Reading the interface between a minibinder and cerato-platanin

The surface that this binder covers on its target, a cerato-platanin from Polyporales fungi, is made largely of loops, with short stretches of helix and strand among them. It offers acidic side chains, small polar residues, exposed backbone and a few aromatic rings. The binder is an 80-residue miniprotein. All the complexes here are models, so both the structures and the binding outcomes are computed, not measured.

Target sequence: MRFTSALAAVALLFAPAALAQSQVTVAYDETYDNSDQSLATTSCSDGANGLLTKGYTTFGSLPDFPYIGAATAVTGWNSAGCGTCWQISYNGNTINVLAVDHAGDGFNLSLEALNVLTDNQAEALGRVTATATQVDSSVCGL

Starting binder sequence: DDEEIYFYLSEEQIKEYLEKYKGDEKKIKKIYDKIMKSLNKEIKKLKKKLKKGKNYNVDTTEYKLEKFQNGKKYLKKNYG

In silico complex, binder last:
Amino acid sequence: MRFTSALAAVALLFAPAALAQSQVTVAYDETYDNSDQSLATTSCSDGANGLLTKGYTTFGSLPDFPYIGAATAVTGWNSAGCGTCWQISYNGNTINVLAVDHAGDGFNLSLEALNVLTDNQAEALGRVTATATQVDSSVCGL
Amino acid sequence: DDEEIYFYLSEEQIKEYLEKYKGDEKKIKKIYDKIMKSLNKEIKKLKKKLKKGKNYNVDTTEYKLEKFQNGKKYLKKNYG
Repeated sequence: MRFTSALAAVALLFAPAALAQSQVTVAYDETYDNSDQSLATTSCSDGANGLLTKGYTTFGSLPDFPYIGAATAVTGWNSAGCGTCWQISYNGNTINVLAVDHAGDGFNLSLEALNVLTDNQAEALGRVTATATQVDSSVCGL
Repeated sequence: DDEEIYFYLSEEQIKEYLEKYKGDEKKIKKIYDKIMKSLNKEIKKLKKKLKKGKNYNVDTTEYKLEKFQNGKKYLKKNYG
């Protein structure tokens, strides 16, 4: 007759940080469909955080083209947000997009990427409210 | 080809880049001409895009137009 101590599990009382998704606006810009567009025209051009510095040249040279666009995470030239990868969900569809340029609000994606997100409704909708969360850059092929 | 876009299209980038060549008037002239050509080309594209009225991407386009117009003003004022 001797007692065995039960271990108390306390970790279940905290909400996981994985709920850090944000509602954002997502539109399209056909510039991001142009495989020949130079990265030199973007906020993610040269500099320590730039995509030219990493050896890319045009949008078509990016590993996940045309799943690319402008994002608010890119705050300006050579932003630490350059080359970040974003998982965007809308109406049960999910895409991963590489941030390659500055946006003042939300995202502006290639037309092809927004069509995948919206079941080919990008031009009809123009702009949607979706959820976005940052994922590892390797998910976008970096 | 001579149609490459120089990476220095904003005022901040143009200032930093051209100060490296202070005193080399021939190289500054060549760089000035290339940057001005690229700025005029990109500004024309951005103005045309705004005129089309694709309102869903206006903030990105307005940001770039402002940056390139400021770069052009700086370039003309200081090296024109």

At the start, the binder's N-terminal loop and first helix meet target D46, L52 and W77. Its second helix reaches D29, T31 and T41, while its third helix and the loop before it lie along the stretch from D101 to N108. Each mutant is built on, and compared with, the best design so far, which we call the reference.

1. Suppose someone swaps in F68N, in the binder's third helix. Would that be an upgrade for binding? Prediction: no, a large downgrade. In the reference, F68 only grazes target T41, yet with asparagine the binder finds no reliable placement on the target. So light a contact hardly explains the loss. The hydrophobic ring may also support the binder's own fold, which a small polar amide would do poorly. We keep F68.

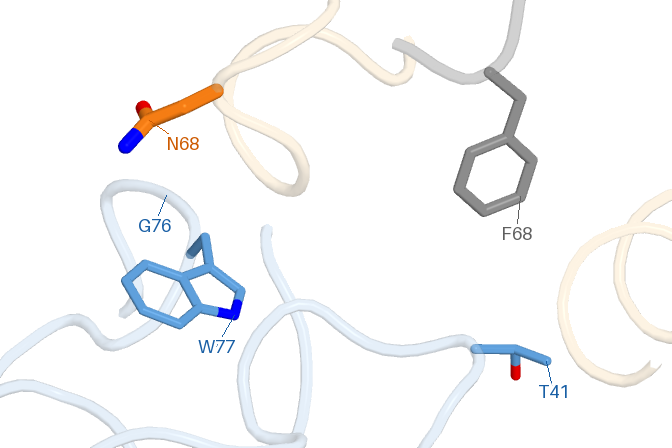
F68N near target T41, G76 and W77, with the mutant laid onto the earlier pose; in the close-ups the old side chain is gray, the new one orange and target residues blue. Here and below, any dashes link polar atoms that lie close in one sampled model; the text follows the consensus of the predictions, so the two can differ.

2. How does K49E, in the second helix, alter the way the binder recognises the target? Prediction: recognition worsens. K49 forms a salt bridge with target D29 and a hydrogen bond to T31. Glutamate makes no lasting contact, and binder F7 also comes away from target D46. Reversing the charge beside an aspartate probably turns attraction into repulsion, so the lysine stays.

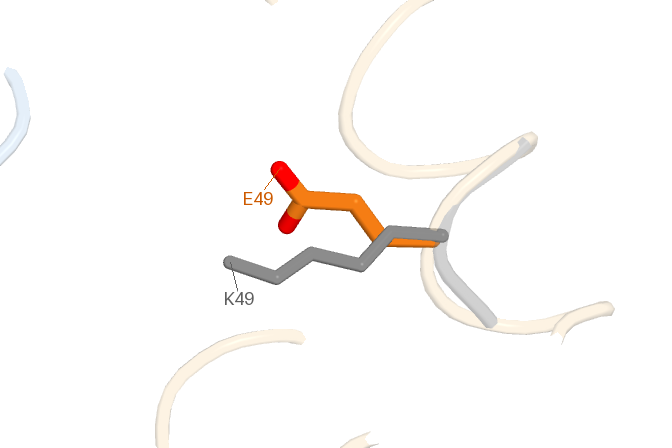
K49E, with the old binder laid onto the new pose and no target residue near enough to draw.

3. Is binding preserved, improved or reduced following Y63L, in the third helix? Prediction: reduced. Leucine still rests against target H102, as the tyrosine does. Elsewhere, binder Q13 gains a hydrogen bond to S45, but F7 leaves target D46 and binder E16 comes close to that like charge. A flat ring may suit the histidine better than a branched chain, though these distant shifts could also contribute. Y63 is retained.

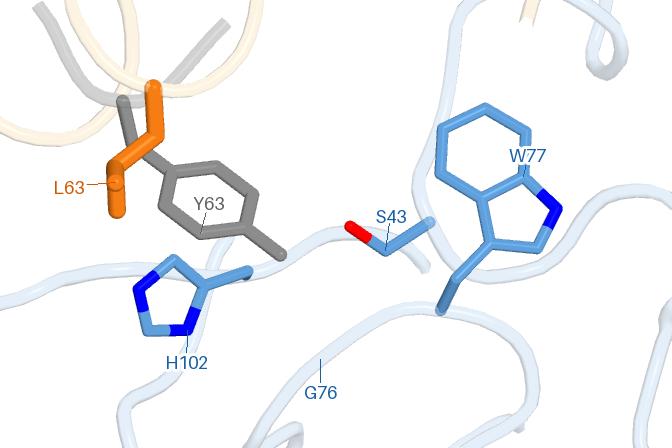
Y63L with target S43, G76, W77 and H102.

4. If K64V, in the third helix, were the only difference from the reference, would binding remain the same? Prediction: no, it would decrease sharply. K64 links separate parts of the target, making a hydrogen bond to the backbone of T41 and a salt bridge with D101. Valine is short and uncharged and can supply neither, which plausibly explains why the model gives no dependable complex. The reference stands.

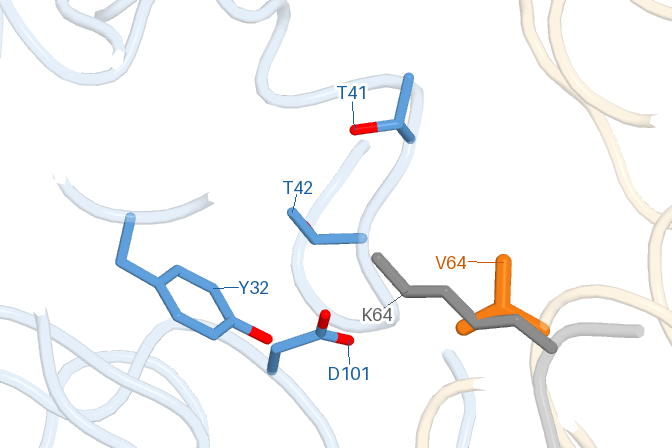
K64V with target Y32, T41, T42 and D101.

5. Suppose we put L9K into the N-terminal loop. Is that an upgrade for binding? Prediction: yes, an upgrade. L9 has no stable contact with the target, whereas lysine forms a salt bridge with D46. Binder E12 also settles against W77 and Q13 gains a hydrogen bond to S45, although F7 loses its hold on D46. The likely benefit is a positive charge placed within reach of an acidic residue. This mutant becomes the reference.

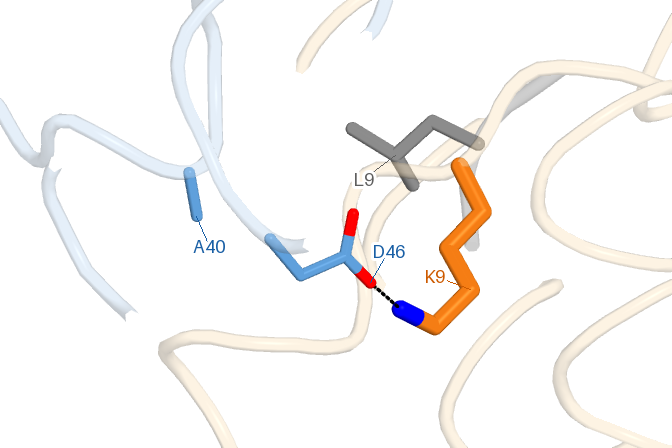
L9K with target A40 and D46.

6. What does Y63T, in the third helix, do to recognition of the target? Prediction: recognition worsens greatly. Y63 lies against target H102, but with threonine no trustworthy pose emerges. Threonine offers much less packing surface, and its branching close to the backbone is unfavorable in a helix. Taken with the leucine mutant, this suggests that the position wants a large, preferably aromatic side chain. We keep the tyrosine.

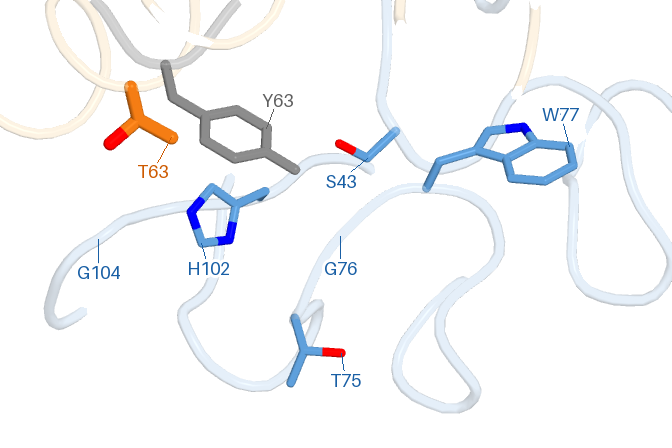
Y63T with target S43, T75, G76, W77, H102 and G104.

7. Does K64R, in the third helix, preserve, improve or reduce binding? Prediction: it reduces binding severely. Arginine keeps the positive charge, yet the model cannot place the binder with any confidence. Since valine and arginine both fare badly, charge alone seems insufficient. Lysine's compact amino group may fit between the target's T41 backbone and D101 in a way that a broad guanidinium group cannot. K64 stays.

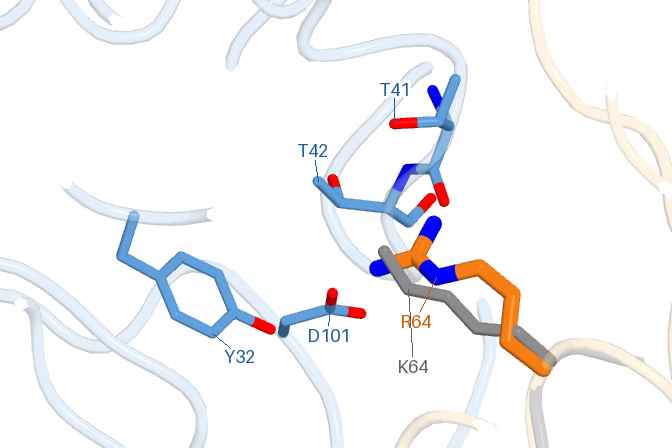
K64R near target Y32, T41, T42 and D101, with the mutant laid onto the earlier pose.

8. With E4Y in the N-terminal loop as the only change, would binding remain the same? Prediction: no, it would decrease. E4 makes no sustained contact, and tyrosine does find new packing on target S38 and A40. However, binder E12 and E16 both leave W77, and D59 loses its hydrogen bond to the backbone of G104. The new contact apparently costs more elsewhere than it brings, and the mutation is dropped.

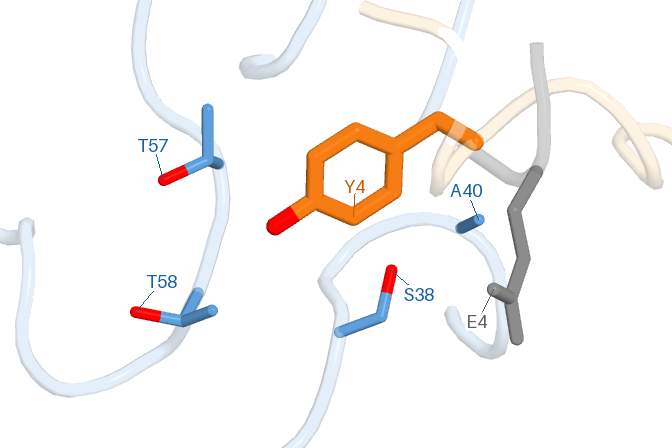
E4Y with target S38, A40, T57 and T58.

9. Suppose someone swaps in Y6R, also in the N-terminal loop. Would binding get an upgrade? Prediction: yes, a large one. Y6 leans on target D46, while arginine lies against L52 instead. Its neighbours rearrange: binder F7 returns to D46, and Y8 gains packing on T42 and a backbone hydrogen bond to D46. In exchange, E12 leaves W77 and Q13 gives up its hydrogen bonds to S45 and D46. The arginine shows no salt bridge, so the gain probably comes from a better seating of the whole loop. Y6R/L9K is now the reference.

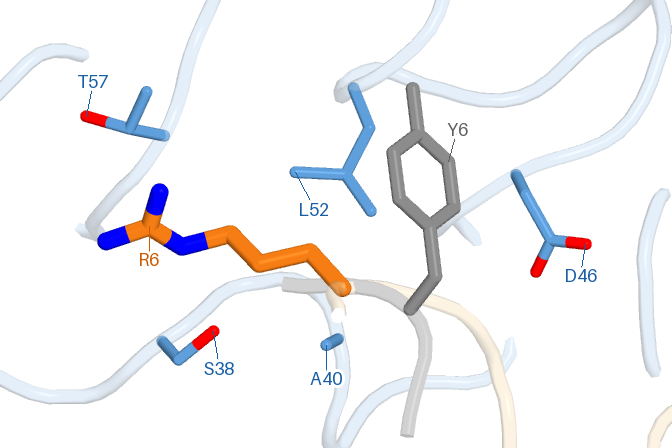
Y6R with target S38, A40, D46, L52 and T57.

10. How does D59K, at the start of the third helix, alter recognition? Prediction: recognition becomes much worse. D59 makes a hydrogen bond to the backbone of target G104, and the lysine mutant has no well-defined position on the target. A short carboxylate can accept a hydrogen bond from a backbone amide, while the longer lysine side chain can only donate. That may matter more here than any attraction to nearby target D105. We keep D59.

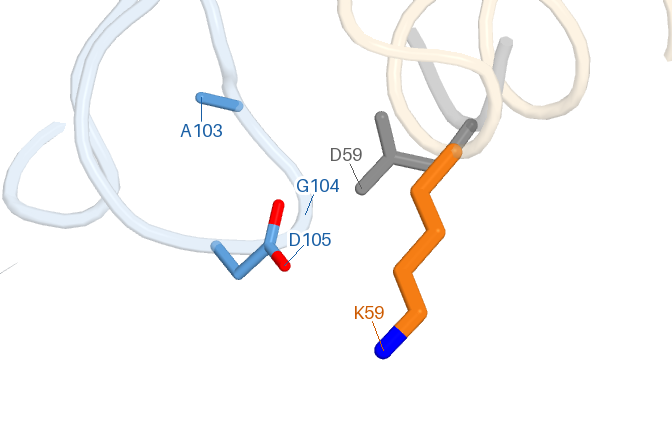
D59K with target A103, G104 and D105.

11. Is binding preserved, improved or reduced following Y8I, in the N-terminal loop? Prediction: greatly reduced. Y8 nestles against target T41, T42, S43 and W77, with its backbone hydrogen-bonded to D46. Isoleucine maintains none of this. Binder R6 leaves L52, F7 slides from D46 to A40 and L52, and Q13 moves against D46. Hydrophobicity alone seems unable to replace the ring that seats this loop. The reference is unchanged.

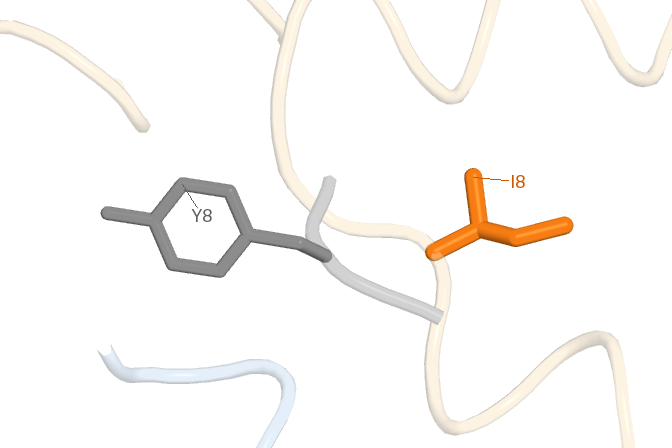
Y8I, with the old binder laid onto the new pose and no target residue close enough to show.

12. If E42N, in the second helix, were the only difference, would binding remain the same? Prediction: no, it would fall steeply. E42 packs against target T41, and with asparagine the modelled complex becomes unreliable. Asparagine is shorter, uncharged and less suited to a helix, so reach or the binder's own structure could be at stake. The contact alone does not tell us which. E42 is retained.

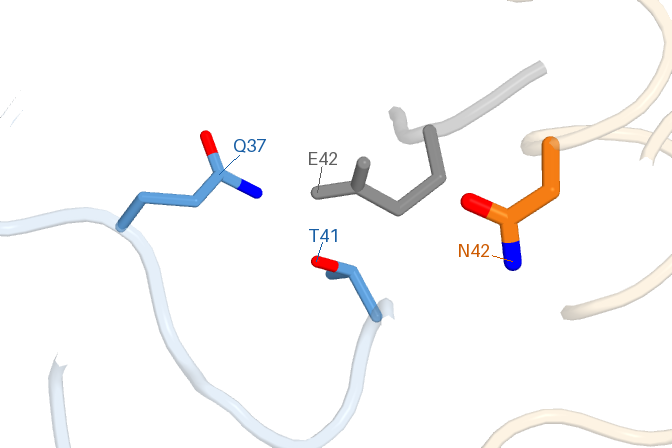
E42N with target Q37 and T41.

13. Suppose we introduce R6W in the N-terminal loop. Would that be an upgrade for binding? Prediction: no, a major downgrade. R6 rests on target L52, but tryptophan finds no lasting partner. Binder Y8 loses its packing on T42 and W77 and its backbone bond to D46, while E12 returns to W77 and Q13 to S45 and D46. This largely undoes the rearrangement seen with Y6R, suggesting that flexible arginine lets the loop settle where bulky aromatics do not. R6 stays.

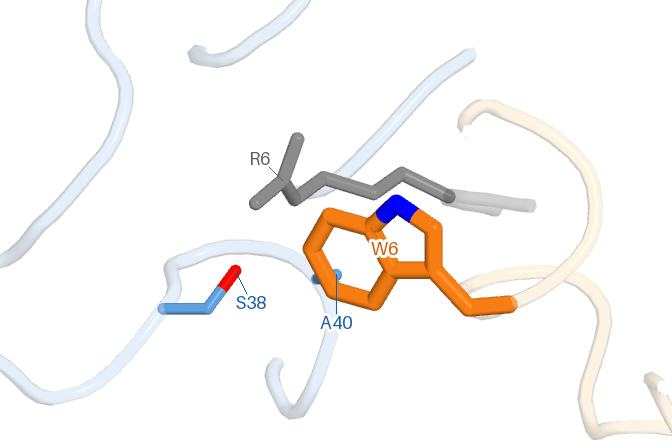
R6W near target S38 and A40, with the old binder laid onto the new pose.

14. How does Y8A, in the same loop, change the way the binder recognises the target? Prediction: recognition worsens markedly. Alanine loses the tyrosine's contacts with target T41, T42, S43, W77 and D46. Binder F7 shifts from D46 to S38, A40 and T41, while R6 leaves L52 and E42 leaves T41. As with isoleucine, removing the ring appears to unseat the neighbours too. We keep Y8.

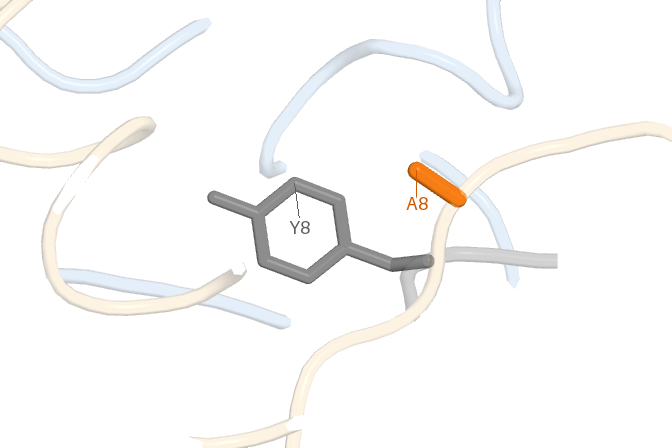
Y8A, with the old binder laid onto the new pose and no target residue within drawing range.

15. Is binding preserved, improved or reduced by E42R, in the second helix? Prediction: strongly reduced. Arginine fails to keep the glutamate's packing on target T41, and binder R6 comes off L52. Length alone evidently does not suffice. Both replacements at position 42 remove a negative charge, which may be useful in this lysine-rich helix, but the target contacts do not establish that. The glutamate remains.

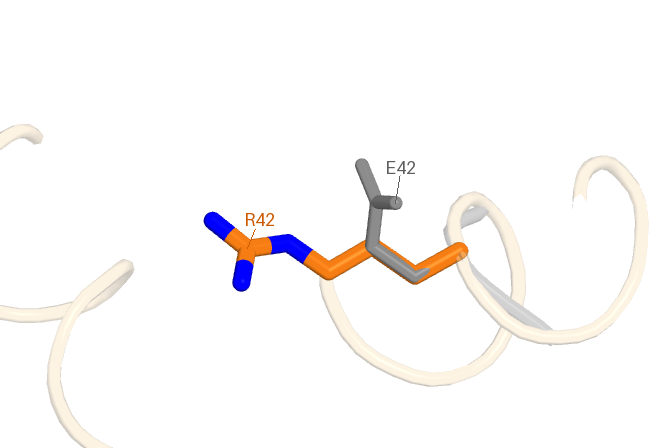
E42R, with the old binder laid onto the new pose and no target residue near enough to appear.

16. If K45D, in the second helix, were all that set a mutant apart from the reference, would binding remain the same? Prediction: yes, about the same. K45 merely brushes target Q37, and aspartate makes no persistent contact. Binder N57 loses its hydrogen bond and packing with D29, while T60 gains packing on A70. Unlike K49, this lysine has no salt bridge to lose, which may be why it tolerates charge reversal. With no clear gain, the reference stays.

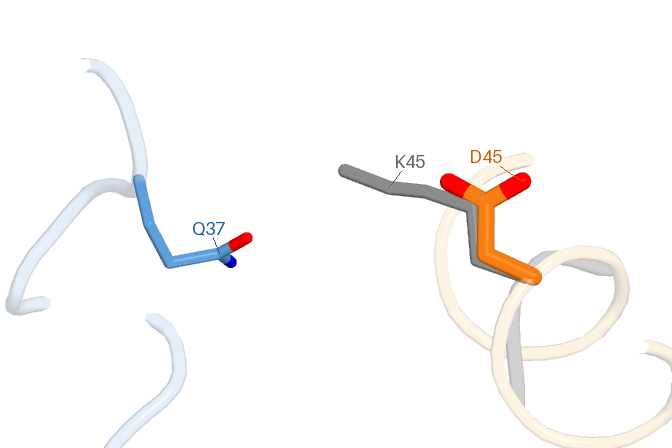
K45D with target Q37.

17. Suppose someone swaps in Y8F, in the N-terminal loop. Is that an upgrade for binding? Prediction: no, more of a wash. Phenylalanine keeps the packing on target T41, T42 and W77 and the backbone hydrogen bond to D46, losing only the contact with S43. Set beside isoleucine and alanine, this points to the ring as the important feature and the hydroxyl as dispensable. The reference keeps its tyrosine.

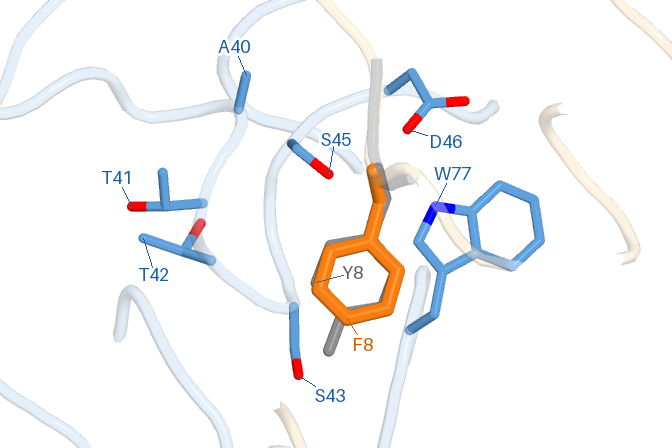
Y8F with target A40, T41, T42, S43, S45, D46 and W77.

18. How does D59A, in the third helix, alter recognition of the target? Prediction: recognition is much poorer. Alanine touches target G104 but cannot make the aspartate's hydrogen bond. Binder N57 moves from D29 to the backbone of D105, and T60 trades its backbone bond to H102 for one to G104, also packing on A103. Together with D59K, this suggests that the aspartate holds the segment in register along the target loop. The mutation is not kept.

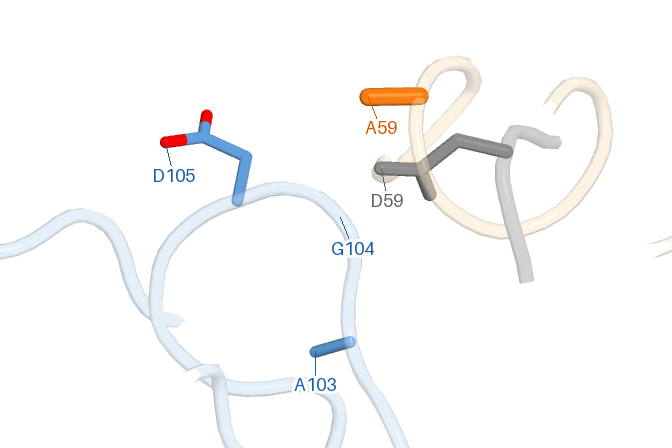
D59A with target A103, G104 and D105.

The best design overall is Y6R/L9K, which has a confidently modelled interface and is predicted to bind far better than the starting design.

Final binder sequence: DDEEIRFYKSEEQIKEYLEKYKGDEKKIKKIYDKIMKSLNKEIKKLKKKLKKGKNYNVDTTEYKLEKFQNGKKYLKKNYG

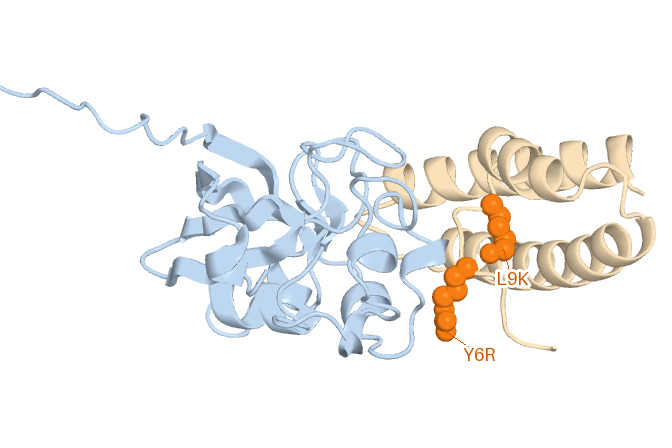
The whole final complex, with the target pale blue, the binder pale orange and the side chains that differ from the start as orange spheres.

What, then, does this target want from a binder? In the N-terminal loop, the predictions favor an aromatic ring at position 8, either tyrosine or phenylalanine, against target T41, T42 and W77. They favor arginine at 6, lying on L52, and lysine over leucine at 9, although that lysine's salt bridge with D46 is not a steady feature of the final model. In the helices they favor glutamate at 42 and phenylalanine at 68 beside target T41, lysine at 49 for D29, aspartate at 59 for the G104 backbone, tyrosine at 63 against H102, and lysine specifically at 64 for D101 and the T41 backbone. Position 45 appears more forgiving.

The same predictions argue against reversing the charge at binder positions 42, 49 or 59, replacing the rings at 8, 63 or 68 with smaller non-aromatic side chains, and putting bulky aromatics at 4 or 6. Even a conservative exchange can be costly in the models, and a new contact is worth having only if the rest of the interface can accommodate it.